# Substitutions in a minibinder for NADH-quinone oxidoreductase subunit C

The target was NADH-quinone oxidoreductase subunit C from Clostridia.

Target sequence: MDNINALVDMLKEKFPSQVSISDDHQSLVVSPAEIYAVLKEIKENTDYTFLADLTAVDFPERLEVVYHLMSLKDAGLVRIKAFLDKNNPKIDSVVFLWNAANVMERETYDLLGVTFEGHPDLKRILCPDDFEGHPLRKDFKVEPAVRQ

Starting binder sequence: QMFFDRLLKRMRTQFEEAKGYSPEAGKEQAEFQIEVLEYLFEKYPHSDSSLSEYKELEKEFKAYLKQ

Computed backbone of the complex, before any changes:
Amino acid sequence: MDNINALVDMLKEKFPSQVSISDDHQSLVVSPAEIYAVLKEIKENTDYTFLADLTAVDFPERLEVVYHLMSLKDAGLVRIKAFLDKNNPKIDSVVFLWNAANVMERETYDLLGVTFEGHPDLKRILCPDDFEGHPLRKDFKVEPAVRQ
Amino acid sequence: QMFFDRLLKRMRTQFEEAKGYSPEAGKEQAEFQIEVLEYLFEKYPHSDSSLSEYKELEKEFKAYLKQ
Repeated sequence: MDNINALVDMLKEKFPSQVSISDDHQSLVVSPAEIYAVLKEIKENTDYTFLADLTAVDFPERLEVVYHLMSLKDAGLVRIKAFLDKNNPKIDSVVFLWNAANVMERETYDLLGVTFEGHPDLKRILCPDDFEGHPLRKDFKVEPAVRQ
Repeated sequence: QMFFDRLLKRMRTQFEEAKGYSPEAGKEQAEFQIEVLEYLFEKYPHSDSSLSEYKELEKEFKAYLKQ
């Protein structure tokens, strides 16, 4: 991913220890505390100005929030990841960078329990209002016999 | 109300991310999502089209697990 290497080179001046390339070389990895500042820098200083997707995945070691930024000039795509603690999954909202993040952050909160700090109305959007838990977390109670 | 059409779209994205992480993570994600879908589709009302999409996704997961 030559575009990922170029992004890291550009970002390391301001974020020397907060950005890296994933082991598979397919993603930019950003420290969660700096996600807003790094995404703002990318939006303002590169062609990757469009938020195409925002989601999260629950892995054994961590929760990952995944951002897809797209260049409107050539449809090139870059993937940005933040690694969250599964016991306290928090990250700054990017709704003030992209209005499109509003719904996608609500979906991610609803399904995986990620809290987006500063989101104006972070509530369930896909599960019923009275649904208990976050069904795409791997600790969601699908199988355990004891619940009550 | 459970909004299955959008849920299934998010689950597909998560499966693709897991497969990209590693083949083992992809298999774990497929096994997990089979269980979640069975639970939710048994518990909540759904349309014929969302049920059809669920069954297609389930077939895809089971095929991936055989690799």

All structures and outcomes were computed rather than measured, with each effect inferred by comparing the predicted interfaces of two designs.

## The two helices and the N-terminal loop

The first variant combined E35S and L40I in the binder's second helix, where E35 had grazed target V142 and L40 had rested against target F131. It came out behind the starting design in the prediction. S35 made no steady contact, and I40 lay against target P135 instead of F131. Losing the aromatic partner may have been costly, although the two substitutions could not be separated.

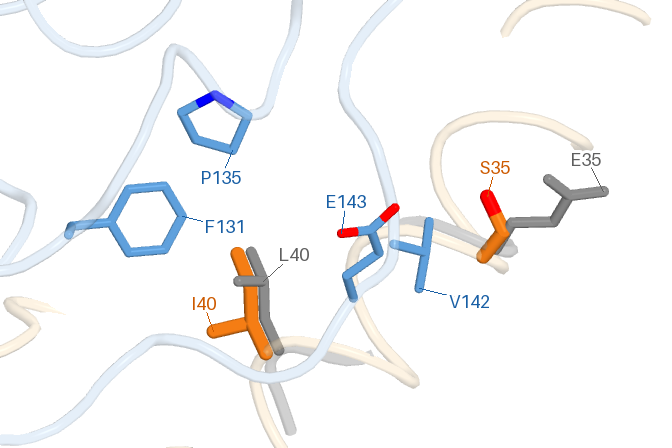
Binder substitutions L40I and E35S near target F131, P135, V142 and E143, with old side chains in gray, new ones in orange and target residues in blue. Throughout, dashed lines are the polar contacts of just the one model drawn; the text follows the consensus of the predictions, so the two can differ.

Q14M altered a glutamine in the first helix that had touched target V57 and hydrogen-bonded to the backbone of target A56. The result was a predicted gain, and this variant became the incumbent. Methionine gave up the hydrogen bond but reached target L111, L112 and L136 as well as V57, while binder T13 settled against target T55. A flexible, nonpolar side chain probably suited this hydrophobic patch better than an amide.

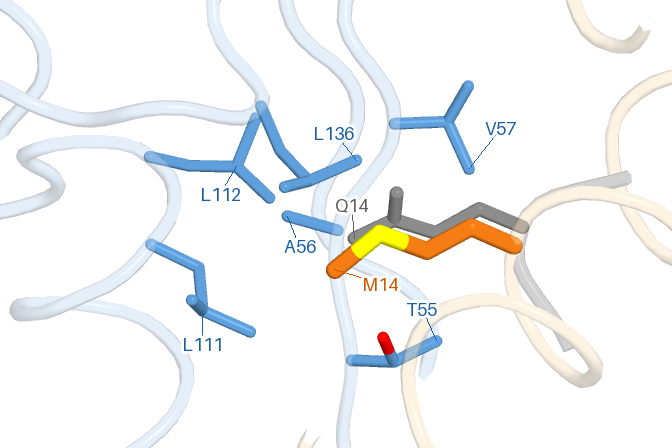
Q14M among target V57, L111, L112 and L136.

In the binder's N-terminal loop, F3D replaced a phenylalanine that had lain against target L126 and shared a backbone hydrogen bond with it. The variant was a poorer predicted binder than the incumbent. Aspartate kept both interactions, so the contacts did not explain the loss, though a charge beside leucine may have been unfavorable.

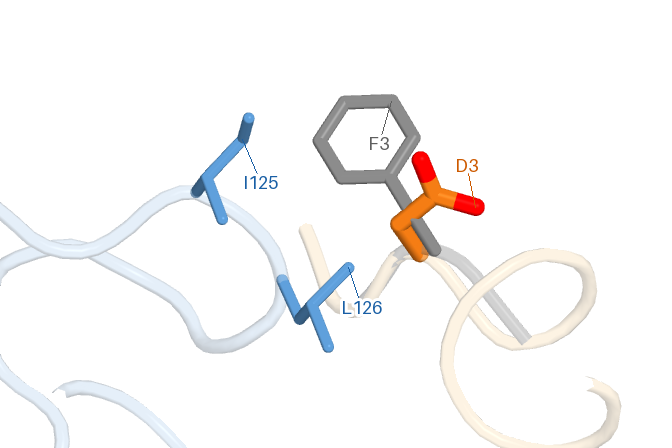
F3D beside target I125 and L126.

## The first helix and its neighbors

L7F and Q29V were introduced together. Binder L7 had contacted target L111, and Q29, in the second helix, had hydrogen-bonded to target K138. The pair fell far behind the incumbent in the prediction. F7 extended to target P135 and L136, but V29 only brushed K138, and binder R10 and M14 each lost part of their contact with the target. Either crowding by the ring or the missing hydrogen bond could have been responsible.

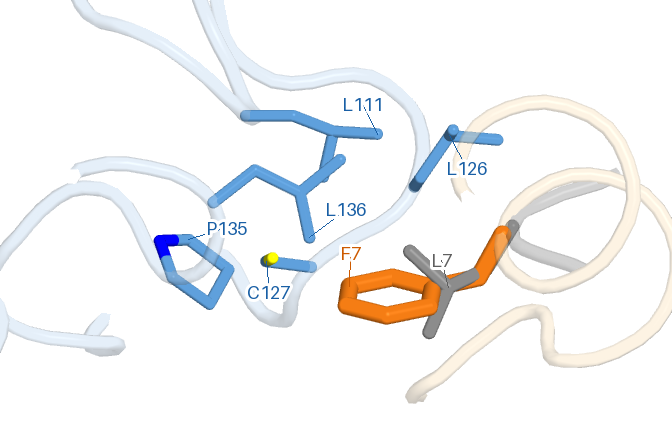
L7F among target L111, L126, C127, P135 and L136.

A18L enlarged a first-helix residue that had only skimmed target F59. This substitution was expected to reduce affinity. Leucine did pack against F59, and some contacts formed elsewhere, but binder R10, T13 and M14 lost their packing on target E107, T55 and L111, respectively. The added bulk appeared to shift the helix.

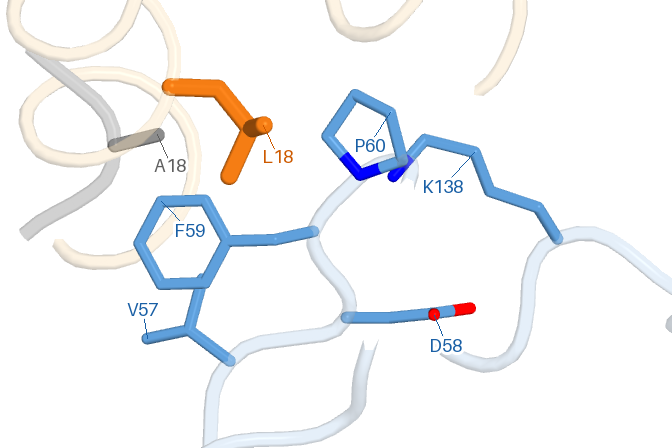
A18L near target V57, D58, F59 and P60.

Binder M2, in the N-terminal loop, had nestled against target C127, P128 and F131. With M2F, the prediction was essentially unchanged, and the incumbent stood. Phenylalanine kept the same partners, although binder Y44 lost touch with target P128. The site seemed to accept either hydrophobic side chain.

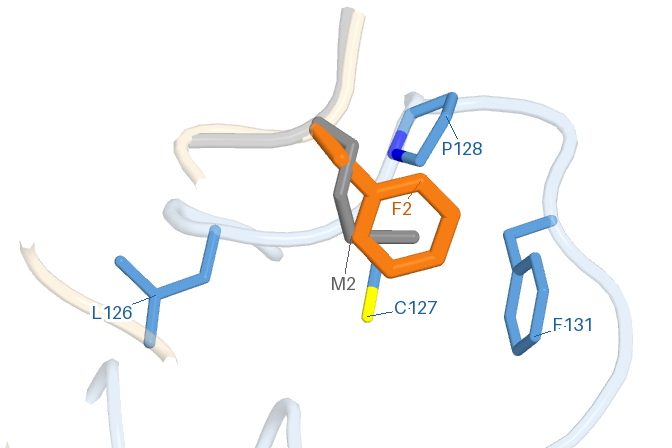
M2F beside target C127, P128 and F131.

The next variant paired R10M with Q33R. Binder R10 had formed salt bridges with target D53 and E107, hydrogen-bonded to the backbone of L54, and packed against E107 and L111. Binder Q33, in the second helix, had made only glancing contact with target L136. A large predicted loss followed. M10 kept the packing but none of the polar interactions, while R33 lay against L136 and hydrogen-bonded to its backbone. Removing a positive charge from beside the acidic residues was a plausible cause, but neither substitution was tested alone.

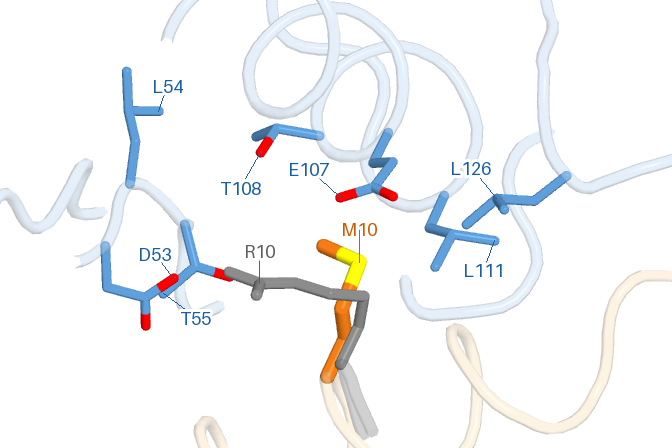
R10M near target D53, L54, E107 and L111.

E17Q was combined with E42D. Binder E17 had touched target V57 and V66, hydrogen-bonded to H68 and formed a salt bridge with R79, whereas binder E42 had no steady partner. The variant came out level with the incumbent in the prediction and was not retained. Q17 kept only the V57 contact, and D42 remained unengaged. The polar interactions of E17 therefore seemed to contribute little, perhaps because water competes well for such groups.

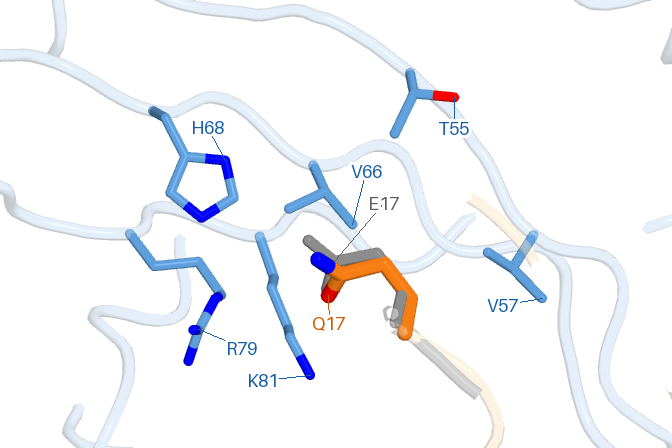
E17Q near target V57, V66, H68 and R79.

## The target's P135–K138 loop and the F59 edge

F32E placed an acid in the binder's second helix, where phenylalanine had lain across target L136, R137 and K138. It was expected to reduce affinity sharply. E32 and binder E28 both formed salt bridges with target K138, but the ring's packing disappeared, as did the contact between binder M14 and target L111. Charge pairing apparently could not replace the nonpolar surface, even beside basic residues.

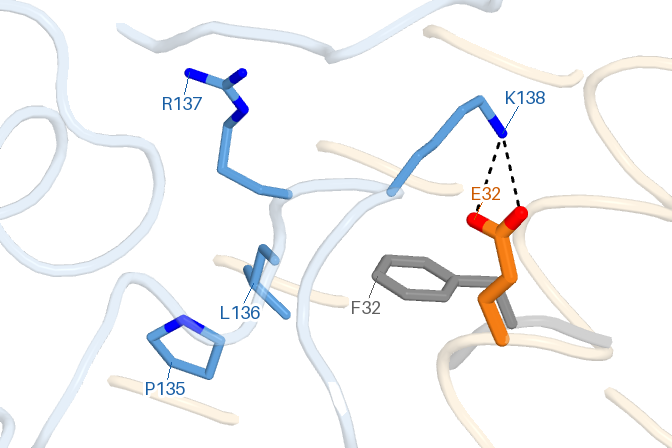
F32E beside target L136, R137 and K138.

The same phenylalanine was changed by F32L, this time with R6V, which removed a binder arginine that had formed a salt bridge with target E107 and touched target L126. This variant was a much poorer predicted binder. L32 barely reached L136 and R137, and V6 kept only the L126 contact. Leucine may have been too small to cover the loop, although the lost salt bridge could also have mattered.

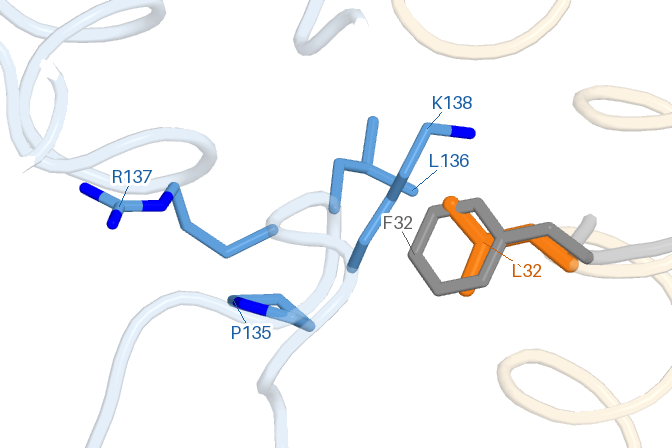
F32L beside target P135, L136, R137 and K138.

A18I revisited the binder alanine at the edge of target F59. The prediction put it far behind the incumbent. Isoleucine contacted target V57 and F59, but binder T13 and M14 again lost their packing on target T55 and L111, and binder E17 lost its hydrogen bond to target H68. Taken with A18L, this suggested that a larger residue here displaced the helix, with branching near the backbone especially hard to accommodate.

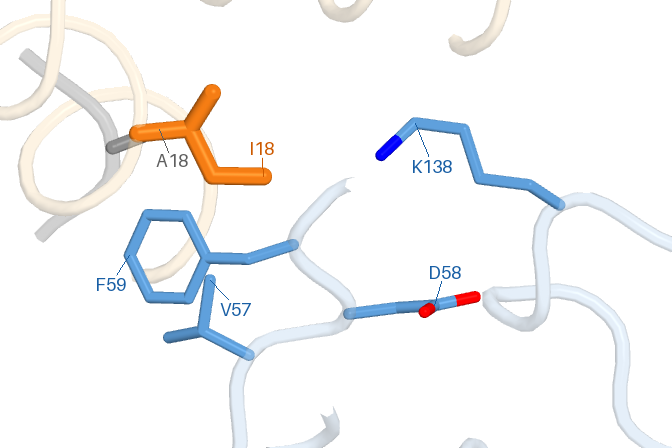
A18I near target V57, D58 and F59.

F32Y added only a hydroxyl to the binder ring that covered target L136, R137 and K138. The outcome was a large predicted loss. Tyrosine kept those contacts, added target P135, and hydrogen-bonded to the backbone of P135 and R137, so the contacts offered no explanation. Burying the hydroxyl may have cost more than its hydrogen bonds returned.

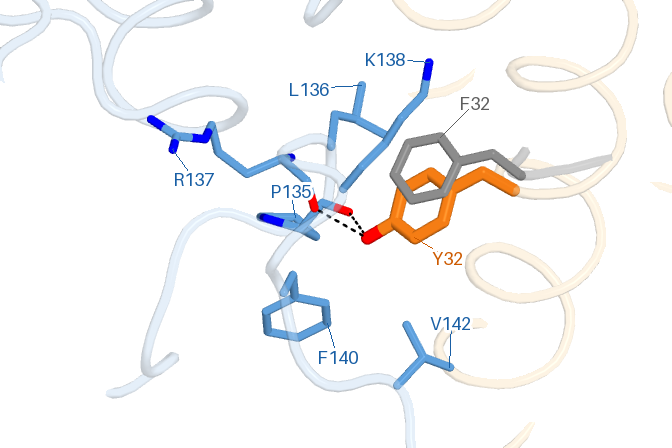
F32Y near target P135, L136, R137, K138 and F140.

## The binder's loops and the length of the first helix

F3V and V36E altered the binder residue paired with target L126 and a second-helix valine that had touched target P135 and L136. The variant came out far behind in the prediction. No reliable bound arrangement emerged, so new contacts could not be assigned. A charge against the nonpolar P135 and L136 might have been disruptive, but F3V could not be excluded.

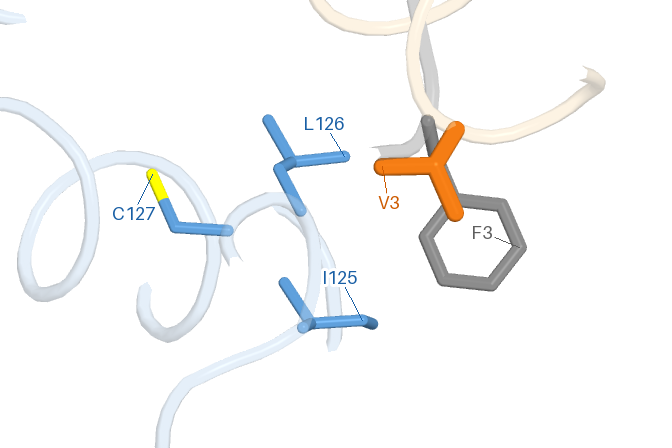
F3V near target I125, L126 and C127, with the variant laid onto the earlier design's pose.

L7F was then tried alone, again replacing the binder leucine beside target L111. It produced no appreciable predicted change and was not kept. The ring touched target L111, P135 and L136, as it had before. Because it was tolerated here, the earlier loss probably arose from Q29V or from the combination.

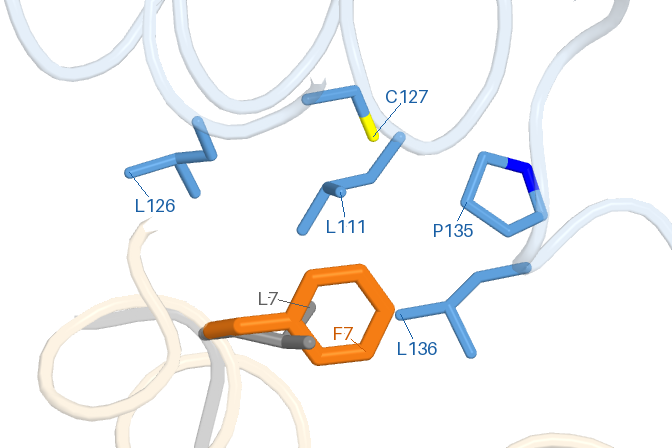
L7F alone, among target L111, P135 and L136.

M2Q and F3W changed adjacent binder residues, the methionine against target C127, P128 and F131 and the phenylalanine against target L126. Together they were expected to reduce affinity greatly. Q2 had no steady partner, and W3 touched L126 without the backbone hydrogen bond. The loop seemed to have loosened, whether through the polar glutamine, the bulky tryptophan or both.

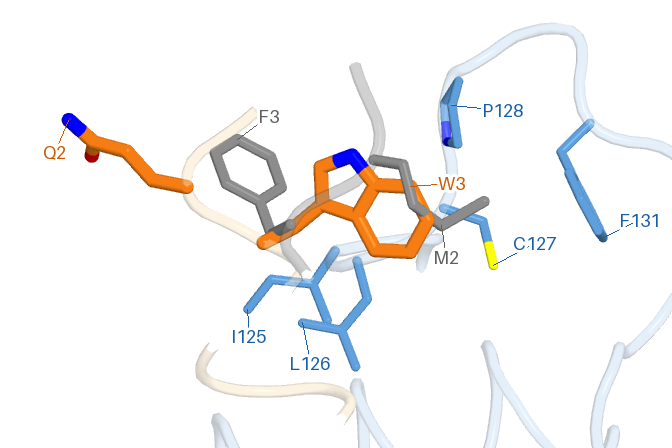
F3W and M2Q near target L126, C127, P128 and F131.

At the C-terminal end of the first helix, G20D and Y21H replaced a glycine that had grazed target D24 and a tyrosine that had rested on target F59. The pair came out ahead in the prediction, and this variant, still carrying Q14M, became the incumbent. D20 formed a salt bridge with target R79, while H21 preserved the F59 contact. The new charge pair may have helped to secure the helix end, but neither substitution could be credited separately.

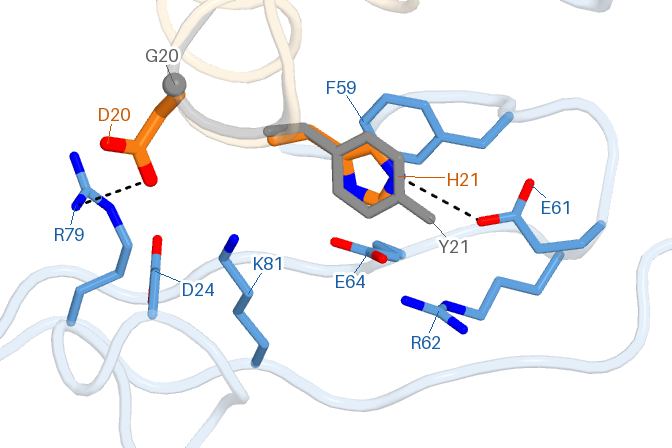
Y21H and G20D near target D24, F59 and R79.

M2W and Y44M altered residues in two binder loops that had both contacted target P128 and F131, with M2 also touching C127. The variant was a far poorer predicted binder than the new incumbent. W2 found no steady partner, M44 only skimmed target L126, C127 and P128, and binder F3 lost its backbone hydrogen bond. Packing at this end appeared to have rearranged, and either substitution could have caused it.

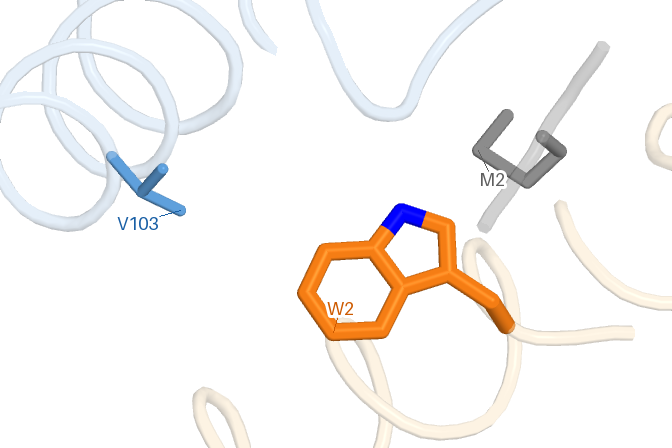
M2W with target V103 drawn, and the old binder laid onto the new pose.

F3N and M14A replaced the binder phenylalanine at target L126 and the methionine among target V57, L111, L112 and L136. The prediction showed little difference, and the incumbent was retained. N3 kept both the packing and the backbone hydrogen bond, suggesting that a ring was unnecessary and that the negative charge had been the drawback of F3D. A14 only brushed V57, so the contacts did not explain the even outcome. Unless F3N compensated, the earlier gain from Q14M may have owed something to removing glutamine as well as to adding methionine.

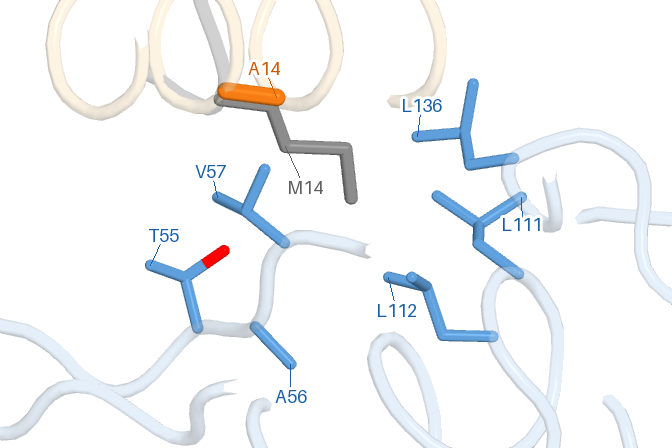
M14A among target V57, L111, L112 and L136.

## The preferred interface

The best design carried Q14M, G20D and Y21H. It came out ahead of the starting design in the prediction, and its interface was modelled with confidence.

Final binder sequence: QMFFDRLLKRMRTMFEEAKDHSPEAGKEQAEFQIEVLEYLFEKYPHSDSSLSEYKELEKEFKAYLKQ

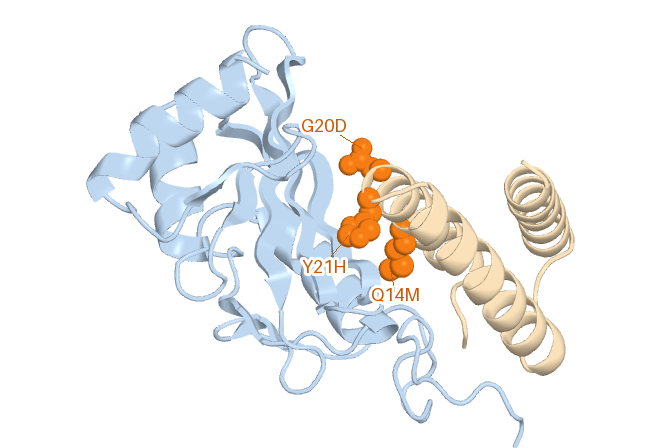
The whole final complex, with the target in pale blue, the binder in pale orange and the side chains that differ from the start as orange spheres.

The predictions favored a largely hydrophobic interface with selected polar contacts. The clearest preferences were for phenylalanine at binder position 32, across target L136–K138, and for a small residue at position 18, beside target F59. Methionine was preferred to glutamine at position 14, although alanine was tolerated alongside F3N. Position 2 accepted methionine or phenylalanine against target C127, P128 and F131, and position 7 accepted leucine or phenylalanine against target L111.

Evidence from paired substitutions was less specific. It favored binder R6 and R10 facing the target's acidic residues, Q29 beside target K138, and D20 with H21 near target R79 and F59. It also supported keeping binder V36, L40 and Y44 and the backbone hydrogen bond from position 3 to target L126.

The predictions argued against glutamate or tyrosine at binder position 32, leucine or isoleucine at 18, and aspartate at 3, and more tentatively against tryptophan in the N-terminal loop. Across the interface, they favored side chains that fitted without disturbing their neighbors over those that simply added contacts.